# Side-chain recognition between a minibinder and a nucleoside triphosphatase

The target was a nucleoside triphosphatase from Myxococcota.

Target sequence: MVYFVSSNEDKLEDMIHAWKDGPTPLRVLRLDVPEVLSSDLDVVVREKALAAYRLALVPLFVEHGGLFIEHLNGFPGPLVKPFWERLQDRICSLIPPGMSRAARVVQKVCYCDGRTLRIYTGSVLGEIACERRGDEGIHWEPMFIPAGHARTLGQMHREERLRCSARTEALRAFRSDIDL

Starting minibinder: MKYKTFQLGQRLIIATEDGNVYGVWLDPDEPVDVDELLEDENFIRLYKGESFEAAIEFAKKKLKELQ

Predicted complex (target, then binder):
């Protein structure tokens, strides 16, 4: 028995959809868990799991993601939410013409049960679009083109976005390891 | 080591004589050996107090918060 801990409703909705194909129902704890400020995604997700565990004392997992832009030397990384909130569409303009638009989305899941702490990772390579495209997805997703596709995540409805999702890869590894 | 346990449903909270507090989930399919867990380097400490009494007080307060 394991709980997903989040107070973010968009994240919960995506997780519910990503989880529905497994043998066990998703259990949710809506807790507001502190997040440390760090460029190291392992640090952020590990500390988030520990904070959640100290609050709830149940077997649980949390998730945290990052957007790593090559031209910006990997920035914003795990700081992607405040980065997007302040810059919006201007993210597309940060990369000069002729420069690499390569980026990587990384998602991590951290499991904690009081004696085991394990991190599972998924990642998707792609590019920052030259402009925002599409009305689907959340936050920066309309500006990211996953490798092997010509469209942004904003031009894909949820099922298609999840197939291109780093979250799905991380969850698959997690469920396989914990036998969920 | 001397310890005192507190339980709320399947949550087991362990206060130790040296002032630490731990928590573990009681799974019917995986019995818990508290002495073995206390020797495990990976067992996550919830609290470090100055005394057995401080650890016990923390554990009682934590149970009250979780109800």
């Amino acid at each position: 028995m394991v709980y997903f801990v989040s107070s973010n409703e968009d994240k919960l909705e995506d997780m519910i959809h990503a989880w529905k194909d497994g043998p066990t129902p998703l259990r949710v704890l809506r807790l507001d868990v502190p997040e440390v400020l760090s460029s190291d995604l392992d640090v952020v997700v590990r500390e988030k799991a520990l904070a959640a565990y100290r609050l709830a004392l149940v077997p649980l997992f949390v998730e945290h993601g990052g957007l790593f832009i090559e031209h910006l030397n990997g920035f914003p990384g795990p700081l992607v939410k405040p980065f997007w909130e302040r810059l919006q569409d201007r993210i597309c303009s940060l990369i000069p013409p002729g420069m690499s638009r390569a980026a990587r989305v990384v998602q991590k899941v951290c499991y904690c049960d009081g004696r085991t702490l394990r991190i599972y990772t998924g990642s998707v390579l792609g590019e920052i679009a030259c402009e925002r495209r599409g009305d689907e997805g959340i936050h920066w997703e309309p500006m990211f083109i996953p490798a092997g596709h010509a469209r942004t995540l904003g031009q894909m409805h949820r099922e298609e976005r999840l197939r291109c999702s780093a979250r799905t890869e991380a969850l698959r590894a997690f469920r396989s390891d914990i036998d969920l | 080591m001397k310890y005192k346990t507190f339980q709320l449903g399947q949550r087991l909270i362990i206060a130790t004589e040296d002032g630490n507090v731990y928590g573990v989930w009681l799974d019917p399919d995986e019995p818990v050996d508290v002495d073995e867990l206390l020797e495990d380097e990976n067992f996550i400490r919830l609290y470090k107090g100055e005394s057995f009494e401080a650890a016990i007080e923390f554990a009682k307060k934590k149970l009250k918060e979780l109800q």

All structures and binding outcomes described here were computed, and none was measured in an assay.

## 1. W25M + L46E

In the binder, W25 (strand 3) lay against target M1, V58 and P59, and L46 (strand 4) against target Y53, R54 and L57. With W25M + L46E, the binder likely ranked far below the starting design, which was retained. No reliable complex emerged. A carboxylate may have suited this largely nonpolar patch poorly, although losing the indole could also have mattered.

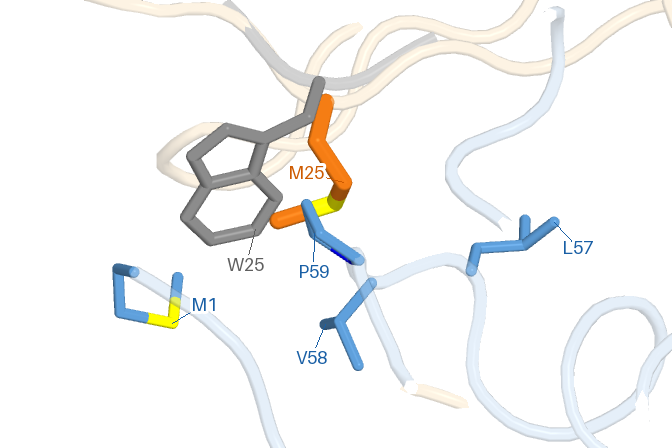
W25M overlaid on the earlier pose, with the old side chain gray, the new one orange, and target M1, L57, V58 and P59 blue. The close-ups each come from a single predicted structure, whose polar contacts are dashed; some don't hold up in repeat predictions, and the text doesn't count them.

## 2. F43Y + L46K

F43Y altered a loop residue touching target G114, while L46K replaced the leucine beside target Y53, R54 and L57. The predicted effect on binding was strongly unfavorable, and both were dropped. The binder's placement was uncertain. Variants with either charge at position 46 had now fared badly, suggesting a need for nonpolar surface.

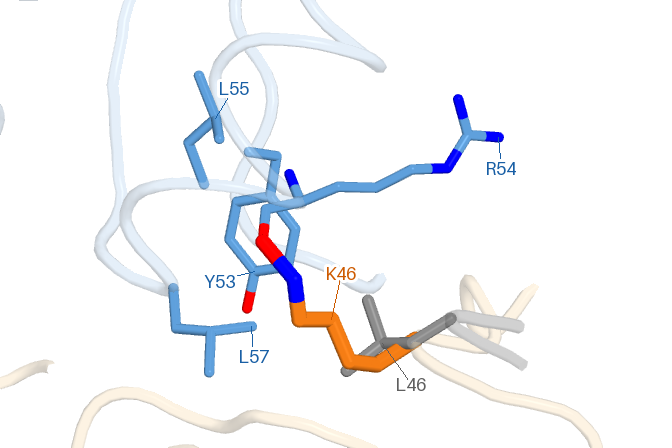
L46K with target Y53, R54, L55 and L57.

## 3. N42H + L46Q + L66R

L46 was replaced again, together with loop residue N42, which grazed target G114 and R115, and L66 (helix 2), which met target A56 and L57. The variant was predicted to be a far worse binder than the starting design and was discarded. Its contacts could not be assigned. Even neutral glutamine may have been too polar, but its effect was not isolated.

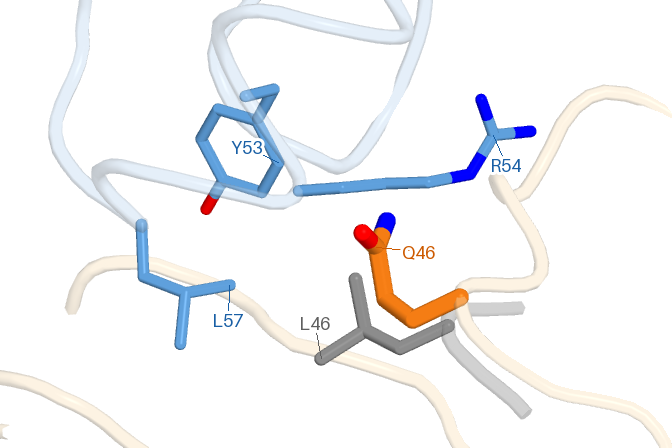
L46Q with target Y53, R54 and L57.

## 4. W25G + V32D + K62L

Binder W25 covered target M1, V58 and P59, and loop residue V32 skimmed target R115. K62 (helix 2) touched target L57 and hydrogen-bonded to the target's R54 backbone. With all three replaced, the binder likely ranked far below the starting design, which stood. D32 formed a salt bridge and G25 a backbone hydrogen bond with target R115, while L62 kept only the L57 contact. These gains apparently could not offset the lost indole packing and lysine bond.

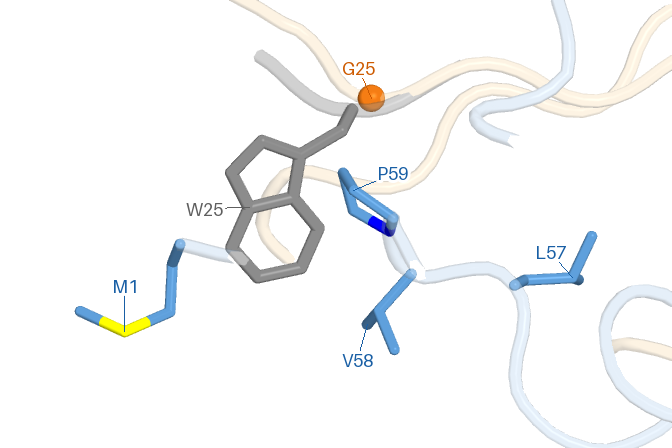
W25G with target M1, L57, V58 and P59.

## 5. N42H + L66S

N42H changed the loop near target G114 and R115, and L66S shortened the side chain resting on target A56 and L57. The computed effect on binding was unfavorable, so neither was kept. H42 only brushed target R115. S66 scarcely reached target L57, and binder I13 lost contact with it, suggesting a cost to uncovering that leucine.

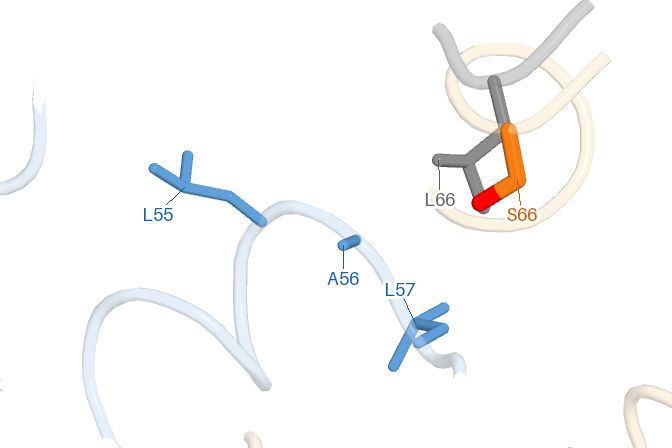
L66S with target L55, A56 and L57.

## 6. R11Q + I13F + I44V

On binder strand 2, R11 and I13 touched target L57, with R11 also hydrogen-bonding to the A56 and L57 backbone. Loop residue I44 met target L50 and G114, sharing a backbone hydrogen bond with the latter. The variant was modelled as a worse binder than the starting design and was set aside. Q11 and F13 still touched target L57, but Q11 bonded to target Y53 instead, and V44 lost target L50. Binder K62 also lost its bond, so poorer anchoring to the target backbone may have contributed.

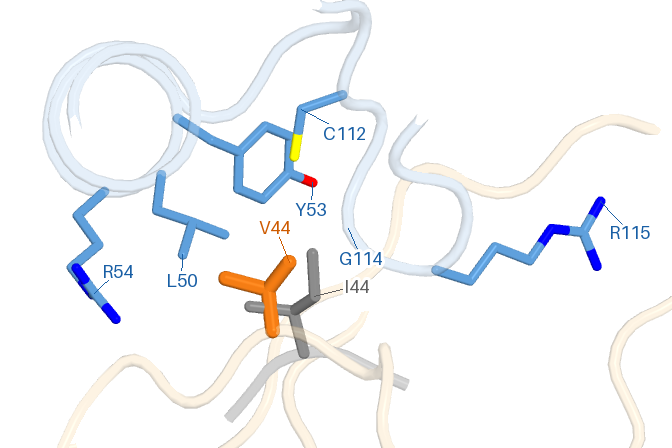
I44V with target L50, Y53, R54 and G114.

## 7. V24I + R45V

Binder V24 (strand 3) rested against target R115, and loop residue R45 lightly touched target R54. With V24I + R45V, the binder likely ranked above the starting design, and both substitutions were carried forward. I24 grazed target Y53, D113 and G114, and V45 remained marginal to target R54. These contacts did not explain the gain, though removing a positive charge near that arginine may have helped.

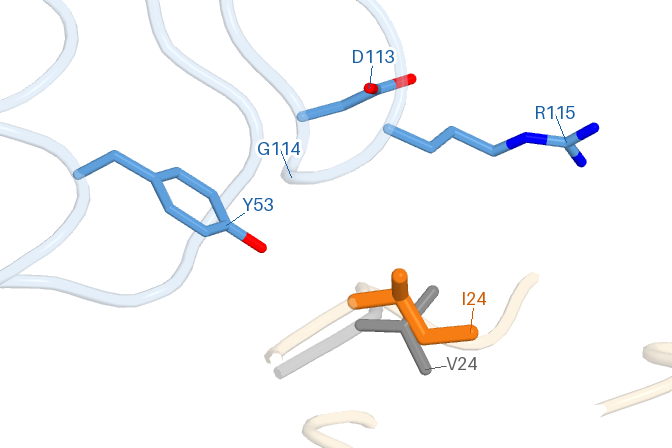
V24I with target Y53, D113, G114 and R115.

## 8. I13L + V45A + L66D

Binder I13 and L66 both contacted target L57, with L66 also reaching A56, while V45 skimmed target R54. The predicted effect of replacing them was strongly unfavorable, leaving variant 7 the best design so far. No dependable pose was found. Aspartate beside a target leucine and backbone carbonyls was a plausible, unproven cause.

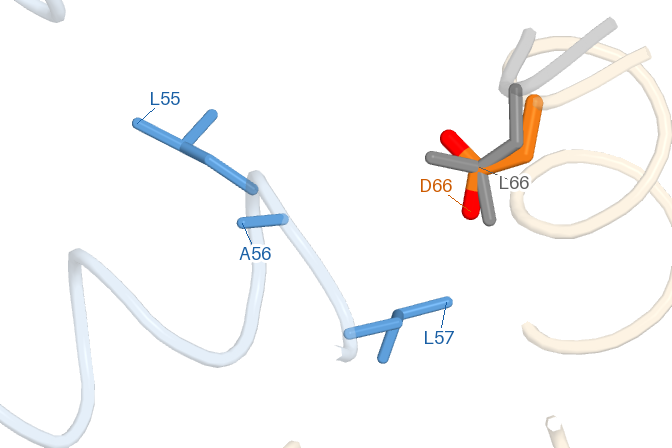
L66D with target L55, A56 and L57.

## 9. W25Y + L46T + L66W

Binder W25 lay on target V58 and P59, L46 on target Y53 and L57, and L66 on target A56 and L57. The variant was predicted to bind worse than the best design so far and was dropped. Y25 preserved its contacts, and W66 touched target L57 and hydrogen-bonded to the L55 backbone. T46 met target Y53 and R54 but, like binder K62, lost L57, perhaps leaving it less well buried.

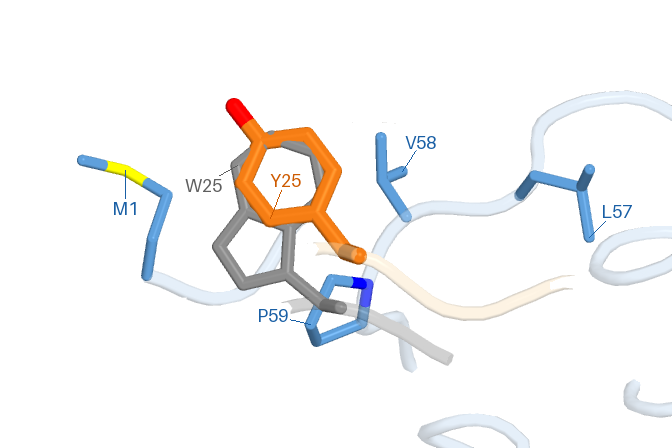
W25Y with target M1, L57, V58 and P59.

## 10. R11M + N42Q + I44T

Binder R11 bonded to the target's A56 and L57 backbone, N42 brushed target R115, and I44 met target L50 and G114. With these substitutions, the binder likely ranked far below variant 7, which was retained. Its position could not be established. Methionine lacks arginine's side-chain donors and threonine offers less nonpolar surface than isoleucine, so either could have contributed.

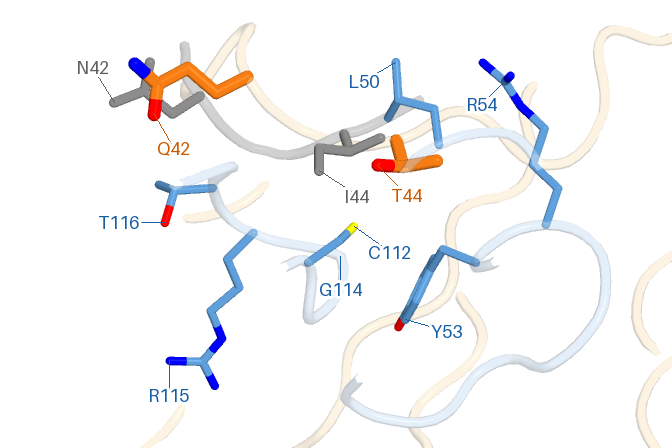
I44T + N42Q with target L50, G114, R115 and T116.

## 11. G23V + I44Y + K62V

The backbone of binder G23 (strand 3) hydrogen-bonded to target Y53. I44 touched target L50 and G114, and K62 engaged target R54 and L57. The computed effect on binding was strongly unfavorable, and nothing was kept. V23 retained its bond and reached target L57, but Y44 lost target G114 and V62 lost the bond to target R54. Valine was probably a poor substitute for lysine's long, hydrogen-bonding side chain.

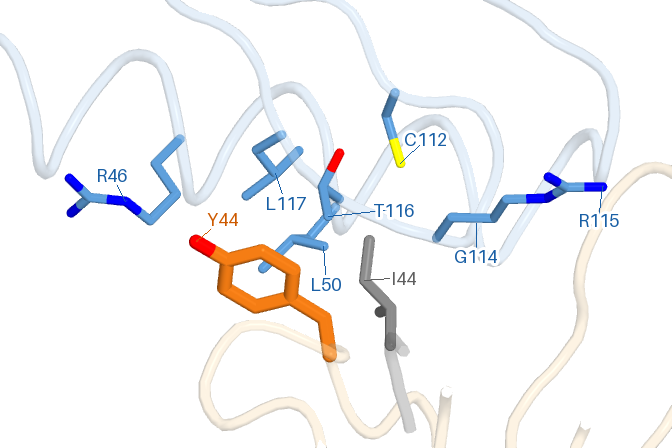
I44Y with target L50, G114, R115, T116 and L117.

## 12. I24L + L37N + I44A

Binder I24 grazed target Y53, D113 and G114, L37 (helix 1) skimmed target R115, and I44 met target L50 and G114. The variant was predicted to bind far worse than the best design so far and was discarded. L24 touched target G114, and N37 made no lasting contact. A44 met target Y53 and bonded to the G114 backbone but lost L50. Binder G23, F43 and L46 also lost contacts, suggesting an unhelpful shift of the interface.

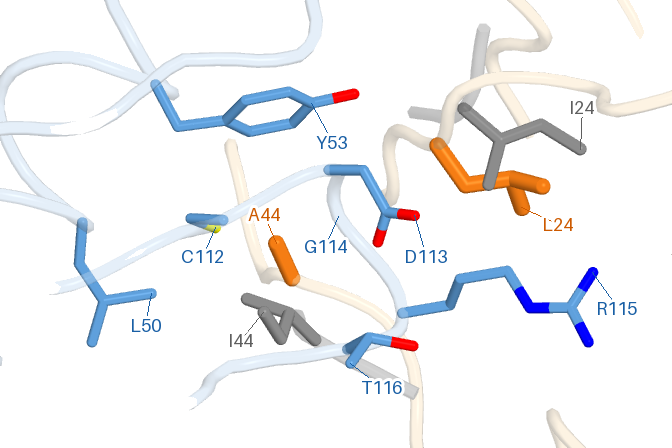
I44A + I24L with target L50, Y53, D113 and G114.

## 13. N42R + K62R

Binder N42 lay just within reach of target R115, while K62 bonded to the target's R54 backbone and touched L57. With two arginines, the binder likely ranked below variant 7, which stood. R42 reached target T116, and R62 kept the bond but exchanged target L57 for L55. That exchange, or added positive charge near target R115, may explain the decline.

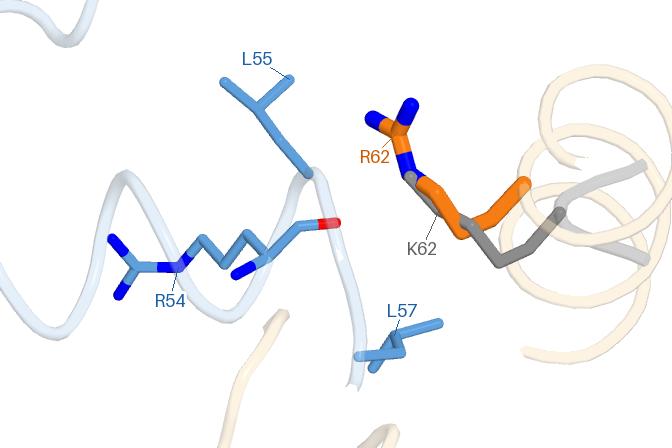
K62R with target R54, L55 and L57.

## 14. R11E + I24K + L66Q

Binder R11 and L66 engaged target A56 and L57, while I24 brushed target Y53, D113 and G114. The predicted effect on binding was strongly unfavorable, so all three substitutions were dropped. E11 hydrogen-bonded to target Y53, Q66 bonded to the target's L55 backbone, and K24 formed a salt bridge with target D113. However, binder I13 and K62 left target L57. New polar pairs apparently could not replace that packing and the arginine's bonds.

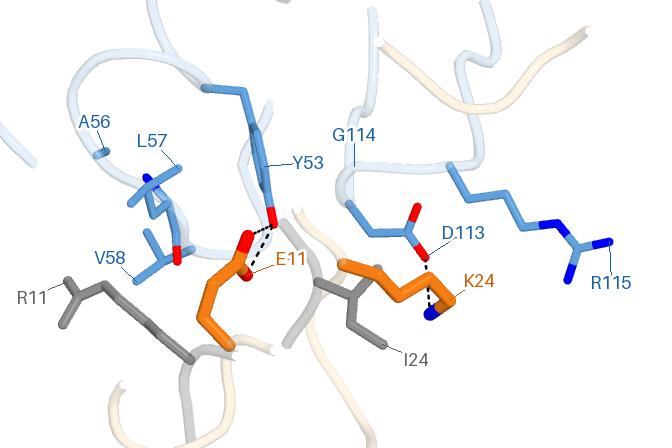
R11E + I24K with target Y53, A56, L57, D113 and R115.

## 15. E41P + N42D + G49F

Of these binder loop residues, E41 and G49 made no consistent target contact, and N42 grazed target R115. The variant was predicted to be a better binder than the best design so far and replaced it. P41 and F49 remained without steady contacts and D42 stayed marginal. Binder Y47 (strand 4) now touched target R54 and bonded to its backbone, while I44 lost target L50. Reshaped loops or negative charge near target R115 may have helped, but no substitution was isolated.

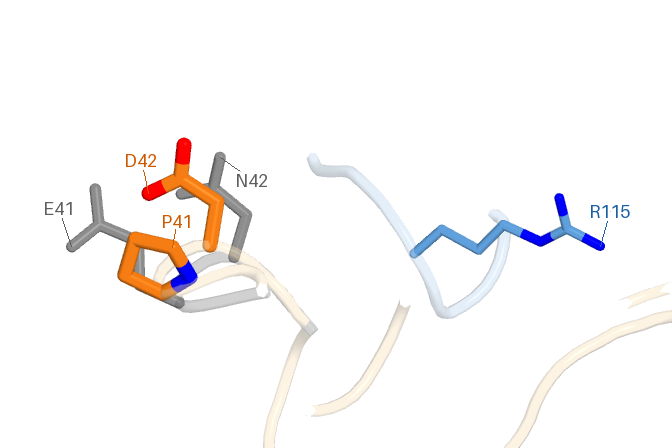
N42D + E41P with target R115.

## 16. R11L + D18N + I44V

Binder R11 bonded to the target's A56 and L57 backbone, loop residue D18 had no steady contact, and I44 now spanned target G114 through L117. With these substitutions, the binder likely ranked below variant 15, which was retained. L11 touched target L57 without hydrogen bonding, and N18 remained uninvolved. V44 gained a backbone bond to target R115 but lost L117. Missing arginine bonds and reduced packing, also at binder I13, F43 and L46, were plausible causes.

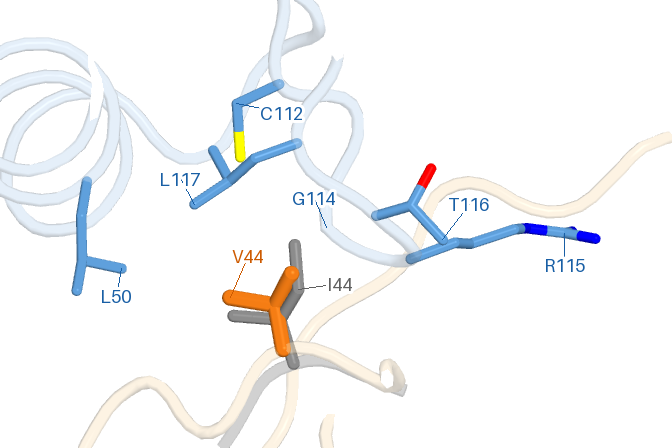
I44V with target G114, R115, T116 and L117.

## What the predictions favored

The best design overall was variant 15, carrying V24I + E41P + N42D + R45V + G49F. It was predicted to bind far better than the start, with a confidently modelled interface.

Final sequence: MKYKTFQLGQRLIIATEDGNVYGIWLDPDEPVDVDELLEDPDFIVLYKFESFEAAIEFAKKKLKELQ

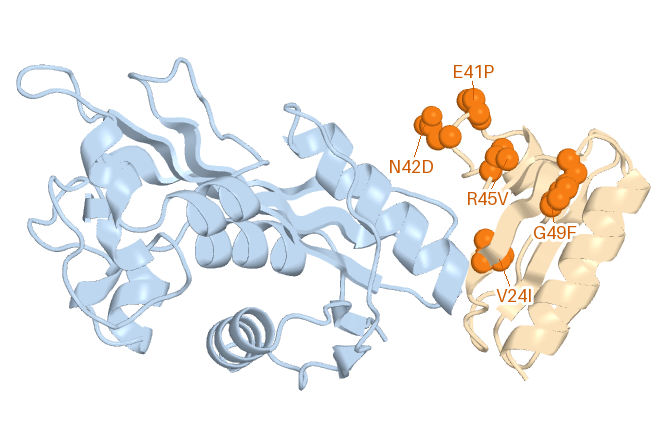
The final complex, with the target pale blue, the binder pale orange and side chains differing from the start as orange spheres.

The predictions favored nonpolar cover bordered by hydrogen bonds to the target backbone, although substitutions always came in groups, so individual preferences remain inferences. Aliphatic binder residues I13 and L66 covered target L57, L46 met target Y53 and R54, and aromatic W25 covered target V58 and P59. Hydrophobic I24, F43 and I44 lined the target loop around R115. The binder's long donors R11 and K62, joined by Y47, reached the target backbone at R54, A56 and L57, while the G23 backbone bonded to target Y53.

Predicted gains came from peripheral substitutions that preserved these anchors and avoided positive charge near target R54 and R115. The predictions disfavored variants with polar residues at binder positions 46 or 66, smaller residues at 25 or 44, or replacements for R11 or K62, even when new salt bridges appeared.